# An antibody interface with ARHGAP6

The target was human Rho GTPase-activating protein 6 (ARHGAP6): LSLNPIYRQVPRLVDSCCQHLEKHGLQTVGIFRVGSSKKRVRQLREEFDRGIDVSLEEEHSVHDVAALLKEFLRDMPDPLLTRELYTAFINTLLLEPEEQLGTLQLLIYLLPPCNCDTLHRLLQFLSIVARHADDNISKDGQEVTGNKMTSLNLATIFGPNLLHKQKSSDKEFSVQSSARAEESTAIIAVVQKMIENYEALF

The starting antibody Fv, numbered sequentially along each chain, was: VH: EVQLVQSGAEVKKPGESLKISCKGSGMDFTSYWIGWVRQMPGKGLEWMGIIQPGQSHTYYSPSFQGQVTISADKSISTAYLQWSSLKASDTAMYYCARTSYDIYEHYWFDYWGQGTLVTVSS VL: QSVLTQPPSVSGAPGQRVTISCTGSSSNIGFGYDVHWYQQLPGTAPKLLIYGNSNRPSGVPDRFSGSKSGTSASLAITGLQSEDEADYYCQSHDDSLYAYVFGGGTKLTVL

The predicted pose of the binder on its target:
Amino acid sequence: LSLNPIYRQVPRLVDSCCQHLEKHGLQTVGIFRVGSSKKRVRQLREEFDRGIDVSLEEEHSVHDVAALLKEFLRDMPDPLLTRELYTAFINTLLLEPEEQLGTLQLLIYLLPPCNCDTLHRLLQFLSIVARHADDNISKDGQEVTGNKMTSLNLATIFGPNLLHKQKSSDKEFSVQSSARAEESTAIIAVVQKMIENYEALF
Amino acid sequence: EVQLVQSGAEVKKPGESLKISCKGSGMDFTSYWIGWVRQMPGKGLEWMGIIQPGQSHTYYSPSFQGQVTISADKSISTAYLQWSSLKASDTAMYYCARTSYDIYEHYWFDYWGQGTLVTVSS
Amino acid sequence: QSVLTQPPSVSGAPGQRVTISCTGSSSNIGFGYDVHWYQQLPGTAPKLLIYGNSNRPSGVPDRFSGSKSGTSASLAITGLQSEDEADYYCQSHDDSLYAYVFGGGTKLTVL
């Protein structure tokens, strides 16, 4: 392997997807909840994995890019928040409310530097999406339709992809199990808190 | 073990209201979408809508928008399908089903309730 | 009149292979949406048979298989048994209807 920029601390795929969605997807109702083409997403993923200089442009569907980002995070060999810290993250919710945020800051500090940088980029992006959830009136008096994706909605989607114990290579990971239902709720709550308090955590 | 248990059969007259139920067990009810499917006598399956009980998000098939109300009470792991004024054409079997999905947002119904027969006759 | 067209019926003898087609369009299967299959035995609720075009949930025998190509999907049943006599439905999503859609159903008769 070479020491060139393709081994940076933030995966280029993550940064590219976030940039594309910040530019083209913030007013898209139901972003991250609308169906995408498995074929097109797979093709984009293979191009990124081969190190091809992929440029995500306006013609790339925001729904395909959204799915690409989720797939990358799910498929990481170790989840972004790491299996090592899994119990520590979910147990943050057992602390008094005033202690929870500081504990999350410490846990984030304990992440590998590349995971911390990637989480920073991702939470910055997700906080922006959440801020565009509600309908709004522009300074010109025009109605701007919100994307309807609250911090809770985003945490529900991203939580299981960022923090899980599953090691299986089979397809069971995409379907939530009743045996893990209580853990899913805790994971969602932790990630929601991170999205809502992004600026305080970094 | 995942189970969806629906309320019993109903015999109603046109104009009456009705609320039927679907109680989930063996799963975190708030982590899944619950769908409602109609099967008219001797006919195929028709998707009516879905609800995410944890987020109170409900989506209706355009064919059923305004015709029924889908709701849930997450504290008792129960979803509901409701009519304010039944018609004879509402006579059908109604199924609830747990809706599963993948990361590409493709949805399918992995567990089904036993069905609730609703008969509306004048 | 579903946008997913299935033959109304198919038949086969025990031990034979049968296929059930599900024909869609560019607004559903052709757009890239998956096809799922359900079995409905007489007098019972539907049961998931195939999801994501070709995946079998736990407990479904491997003599049931699914495939998708272009705008169509197919369910294959090999080693046909009398207990396979049922109605079979395909299901996908349609962007023009903004709805999940089922095929019209296929009655399988075992001779």

All structures and effects described here were predicted by computation, and none was measured.

## The CDR-H3 and CDR1 loops

Step 1 changed heavy-chain histidine 106 to asparagine and light-chain aspartate 34 to asparagine, and was predicted to diminish binding greatly. His106, in CDR-H3, had hydrogen-bonded to the backbone of target Ser36 and rested against target Lys38, with which Asp34 of CDR-L1 formed a salt bridge. The variant could not be placed reliably on the target. Disturbing the surroundings of Lys38 was a plausible cause, though neither mutation could be blamed alone. The starting design remained the template, the best design so far and the basis for further mutations.

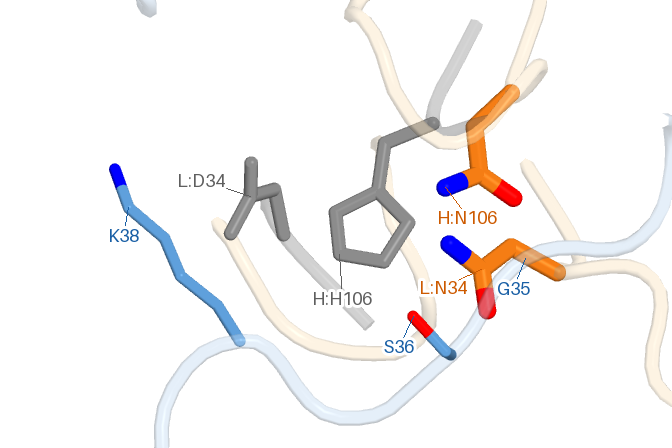
Heavy-chain histidine 106 and light-chain aspartate 34 (gray), each changed to asparagine (orange), with target Gly35, Ser36 and Lys38 (blue). Dashes in these pictures mark polar contacts in a single prediction; some don't hold up in repeat predictions, and the text doesn't count them.

In step 2, heavy-chain aspartate 28 to valine and arginine 98 to serine were predicted to destabilize the complex severely. Asp28, in CDR-H1, had made a hydrogen bond to target Thr185, whereas Arg98 had no consistent target contact. No dependable binding arrangement emerged. Arg98 sat at the base of CDR-H3 and may have supported that loop's shape, but the paired change left this unresolved.

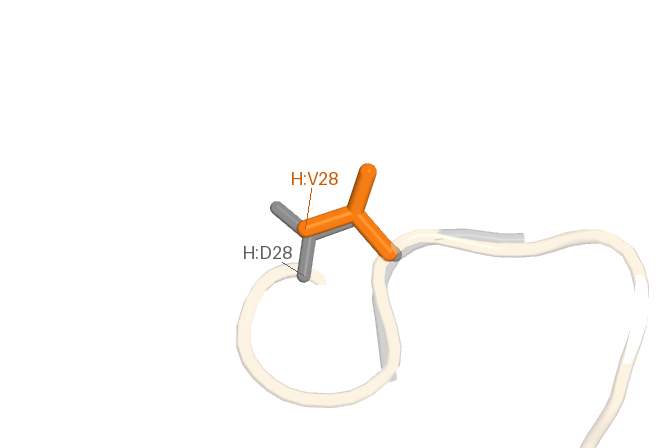
Heavy-chain aspartate 28 to valine, with the old binder overlaid on the new pose and no target residue near enough to draw.

Step 3 paired heavy-chain glutamate 105 to methionine with light-chain aspartate 34 to asparagine, a combination predicted to be very harmful. Glu105, in CDR-H3, had lain along target Phe32, Arg33 and Val34, forming salt bridges with Arg33 and Lys70. The variant's position on the target was uncertain. Both mutations removed a negative charge facing basic target residues, suggesting that charge pairing mattered here.

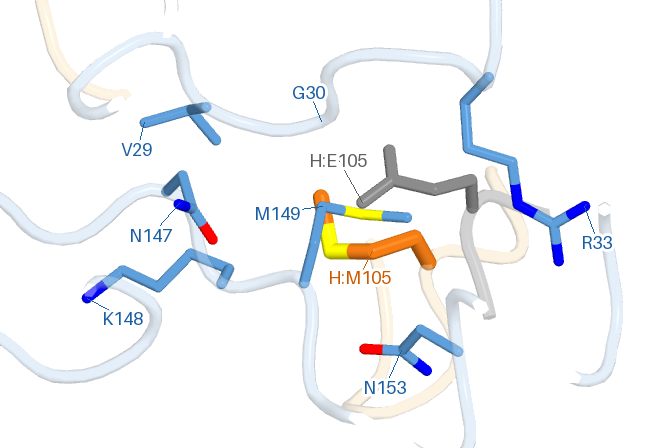
Heavy-chain glutamate 105 to methionine, with the old binder overlaid on the new pose, near target Val29, Arg33, Lys148 and Asn153.

Step 4 introduced heavy-chain methionine 27 to isoleucine and light-chain phenylalanine 31 to aspartate, and was predicted to boost binding. Neither residue at position 27, in CDR-H1, engaged the target steadily. In CDR-L1, Phe31 had only grazed target Ser37 and Arg40, but Asp31 made a backbone hydrogen bond to Ser37 and a salt bridge with Arg40. Light-chain Asp95 also paired with Arg40, while light-chain Tyr33 settled against target Ser36 and heavy-chain Trp33 against target Arg33. The new acid beside an arginine seemed the likelier contributor, although it was not tested alone. This variant became the template.

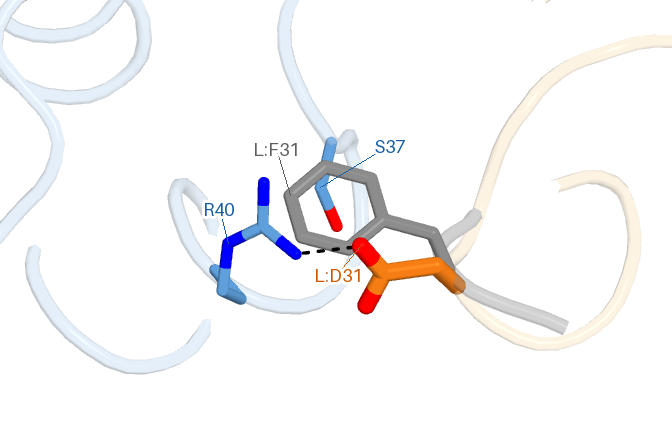
Light-chain phenylalanine 31 to aspartate, with the old binder overlaid on the new pose, beside target Ser37 and Arg40.

## The CDR-H3 and CDR-H2 surfaces

Heavy-chain tyrosine 104 to asparagine and glutamate 105 to glutamine, in step 5, were predicted to diminish binding. Tyr104 had packed against target Lys38, Val41 and Glu71 and hydrogen-bonded to Glu71. Asn104 retained the Lys38 contact and a backbone pairing with target Ser36, but no longer reached Val41 or Glu71. Gln105 kept the glutamate's packing, with a hydrogen bond to target Lys70 replacing the salt bridge. Losing the ring, the charge or both probably explained the decline.

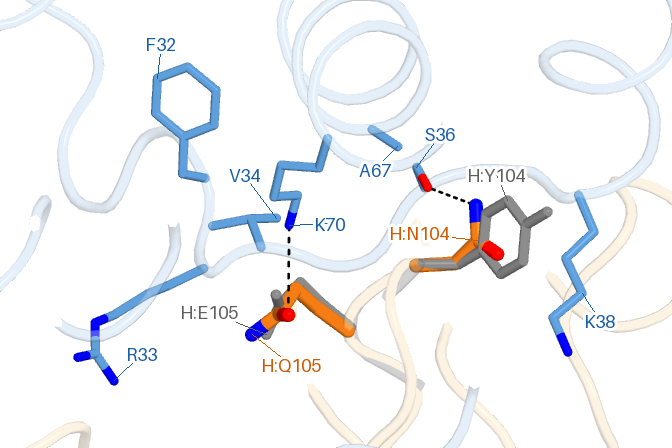
Heavy-chain tyrosine 104 to asparagine and glutamate 105 to glutamine, with target Phe32, Arg33, Val34, Ser36, Lys38 and Lys70.

Step 6, heavy-chain tyrosine 59 to lysine, was predicted to be harmless but offered no advantage, so the template stayed. Tyr59, in CDR-H2, had brushed target Arg33 and Val34, and Lys59 found no lasting partner. The antibody shifted, gaining CDR-H1 contacts with target Ser177 and Arg180 while losing others, including the salt bridge from heavy-chain Asp102 to target Lys38. These changes may have offset one another.

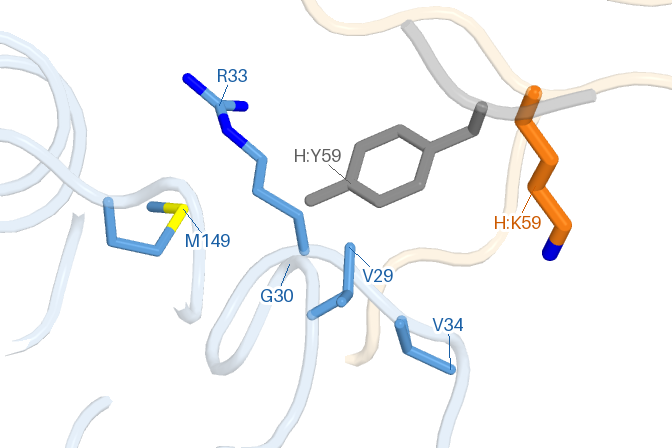
Heavy-chain tyrosine 59 to lysine, near target Val29, Gly30, Arg33, Val34 and Met149.

Step 7 changed heavy-chain glutamate 105 to histidine, which was predicted to destabilize the complex greatly. His105 hydrogen-bonded to target Lys70 and the Phe32 backbone and touched Phe32, Arg33 and Ile157, but the salt bridge to Lys70 was gone. In line with the methionine and glutamine variants, this single mutation suggested that packing and hydrogen bonds could not replace a negative charge here.

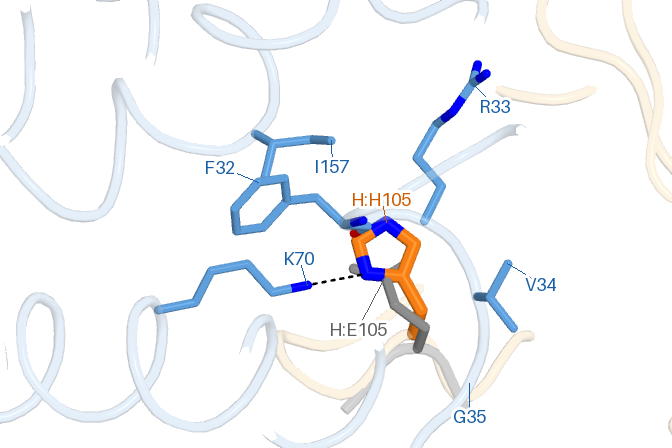
Heavy-chain glutamate 105 to histidine, among target Phe32, Arg33, Val34, Lys70 and Ile157.

In step 8, heavy-chain glutamine 55 to serine and histidine 57 to glutamate were predicted to be harmful. Gln55 had hydrogen-bonded to target Asn153, which the shorter serine scarcely reached. His57 had leaned on target Val29 and Lys148, whereas Glu57 only skimmed Gly30 and Arg33. The acid formed no salt bridge despite the basic residues nearby, so covering the surface may have mattered more than charge in this part of CDR-H2.

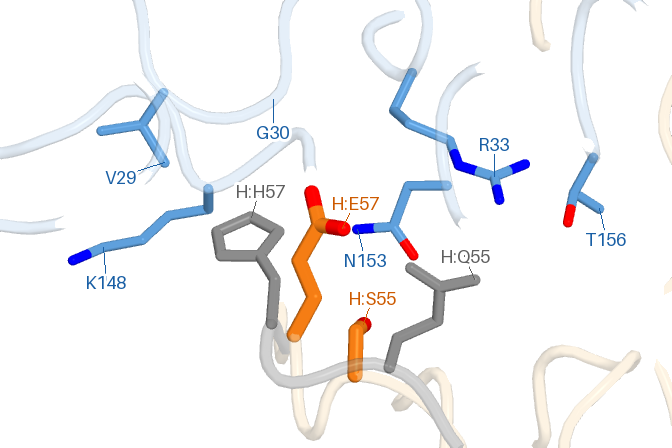
Heavy-chain glutamine 55 to serine and histidine 57 to glutamate, with target Val29, Gly30, Arg33, Lys148 and Asn153.

Step 9, heavy-chain tyrosine 59 to histidine, was predicted to be helpful and gave the next template. Like lysine before it, histidine gave up the tyrosine's marginal contact with target Arg33 and Val34, and heavy-chain Asp102 again lost its salt bridge to target Lys38. The contacts did not explain the improvement.

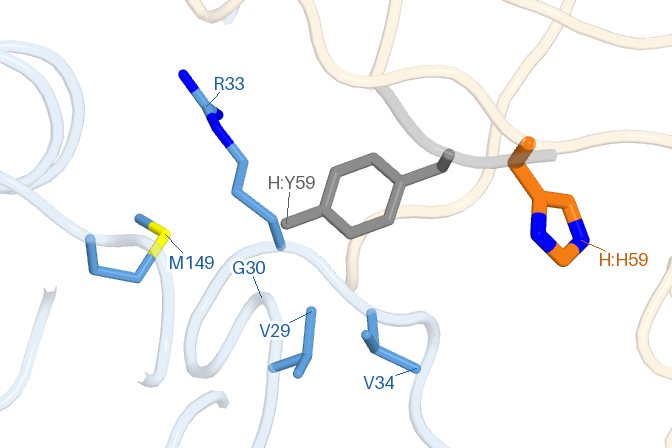
Heavy-chain tyrosine 59 to histidine, near target Val29, Gly30, Arg33, Val34 and Met149.

Step 10 combined heavy-chain serine 100 to glutamine, isoleucine 103 to aspartate and tyrosine 104 to leucine, and was predicted to diminish binding sharply. Ser100 had lightly touched target Gln176 and Ser178, Ile103 had packed against Lys70 and Arg74, and Tyr104 against Lys38, Val41 and Glu71. No trustworthy model of the new complex resulted. Lost packing in CDR-H3 was a reasonable explanation, since even lysine and arginine offer nonpolar stems, but the mutations' effects could not be separated.

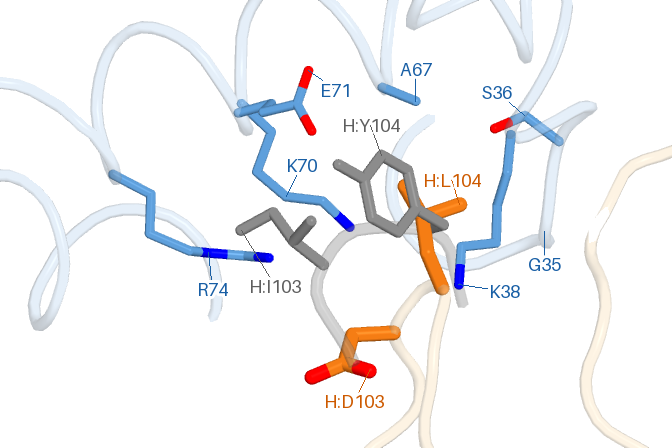
Heavy-chain isoleucine 103 to aspartate and tyrosine 104 to leucine, with target Ser36, Lys38, Lys70, Glu71 and Arg74.

## Heavy-chain and light-chain loops around the target's Gly35 segment

Step 11 changed heavy-chain glutamine 52, heavy-chain histidine 57 and light-chain histidine 93 each to tyrosine, and was predicted to stabilize the complex. Tyr52 rested on target Arg33, which glutamine had hardly reached. Tyr57 extended the histidine's contact with target Val29 to Gly30 and Lys148. In CDR-L3, Tyr93 met target Gly35, where histidine had made no steady contact. The larger rings probably filled space along the target's loops, although their separate contributions were unknown. All were carried into the template.

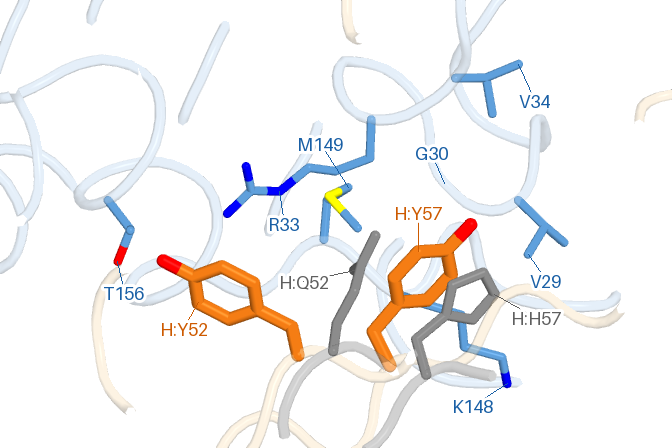
Heavy-chain glutamine 52 and histidine 57, each changed to tyrosine, with target Val29, Gly30, Arg33 and Lys148.

For step 12, heavy-chain tyrosine 104 to isoleucine, the predicted effect was very harmful. Tyrosine had combined packing against target Lys38 and Val41 with a hydrogen bond to Glu71, and without it the antibody could not be positioned with confidence. Together with the asparagine and leucine variants, this implied that the site favored a long aromatic side chain with a polar tip.

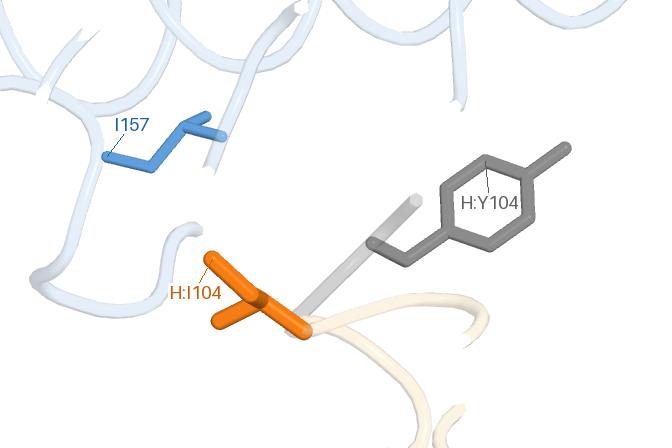
Heavy-chain tyrosine 104 to isoleucine, with the old binder overlaid on the new pose, near target Ile157.

## CDR-L1 and the flank of CDR-H3

Light-chain tyrosine 33 to serine, in step 13, was predicted to diminish binding. The ring had lain across target Gly35, Ser36 and Ser37, and the residue had hydrogen-bonded to Arg40. Serine kept none of these contacts, presumably because it was too short. Heavy-chain CDR-H1 also rearranged its contacts.

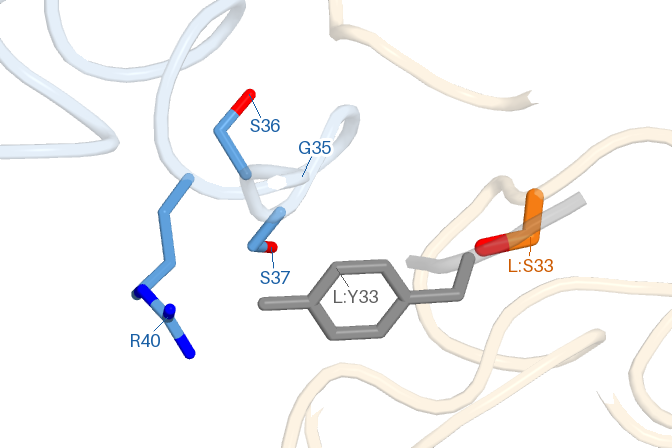
Light-chain tyrosine 33 to serine, beside target Gly35, Ser36, Ser37 and Arg40.

Step 14 joined heavy-chain tyrosine 101 to leucine with light-chain glycine 32 to threonine, and was predicted to destabilize the complex strongly. Tyr101 had packed against target Ser177 and Ser178 and paired with their backbone, whereas Leu101 engaged Ser174 as the antibody shifted. Thr32 contacted target Lys38 and Lys39 but lacked the glycine's backbone-to-backbone bond with Lys38. Either mutation might have disturbed the fit, and the template was retained.

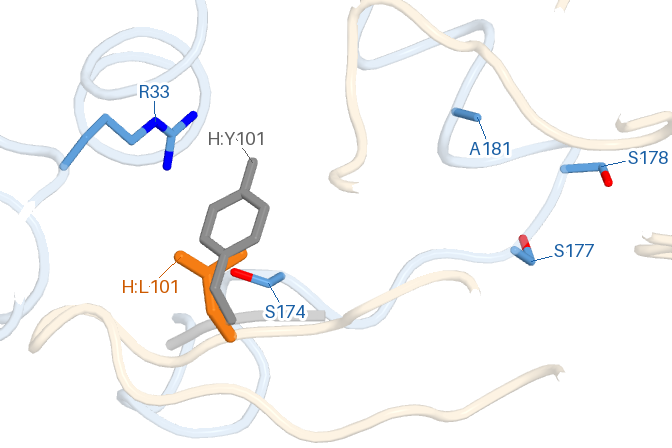
Heavy-chain tyrosine 101 to leucine, with target Arg33, Ser174, Ser177, Ser178 and Ala181.

## The whole interface

The best design came from step 11 and was predicted to bind far better than the start. It carried heavy-chain Ile27, Tyr52, Tyr57 and His59, with light-chain Asp31 and Tyr93.

Its sequence was: VH: EVQLVQSGAEVKKPGESLKISCKGSGIDFTSYWIGWVRQMPGKGLEWMGIIYPGQSYTHYSPSFQGQVTISADKSISTAYLQWSSLKASDTAMYYCARTSYDIYEHYWFDYWGQGTLVTVSS VL: QSVLTQPPSVSGAPGQRVTISCTGSSSNIGDGYDVHWYQQLPGTAPKLLIYGNSNRPSGVPDRFSGSKSGTSASLAITGLQSEDEADYYCQSYDDSLYAYVFGGGTKLTVL

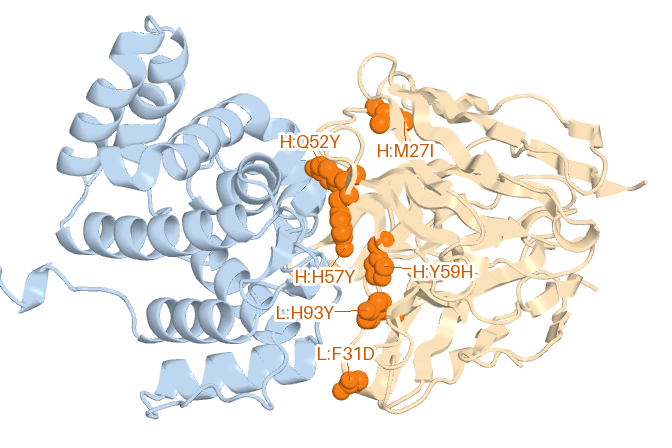
The final complex, with the target in pale blue, the binder in pale orange and side chains differing from the start as orange spheres.

The predictions favored a binder anchored by heavy-chain CDR-H3, with a tyrosine at 104 reaching target Val41 and Glu71 and a glutamate at 105 facing Lys70. Single mutations supported both choices, as well as light-chain Tyr33 across target Gly35 to Ser37 and, for unclear reasons, heavy-chain His59.

On the less direct evidence of combined mutations, the predictions favored acids at light-chain 31 and 34, opposite target Arg40 and Lys38, and tyrosines at heavy-chain 52, 57 and 101 and light-chain 93. They also favored keeping heavy-chain Gln55, Arg98, Ile103 and His106 and light-chain Gly32. The changes to avoid were neutralizing heavy-chain Glu105, shrinking the well-packed tyrosines, and adding acids at the expense of packing merely because a basic target residue lay nearby.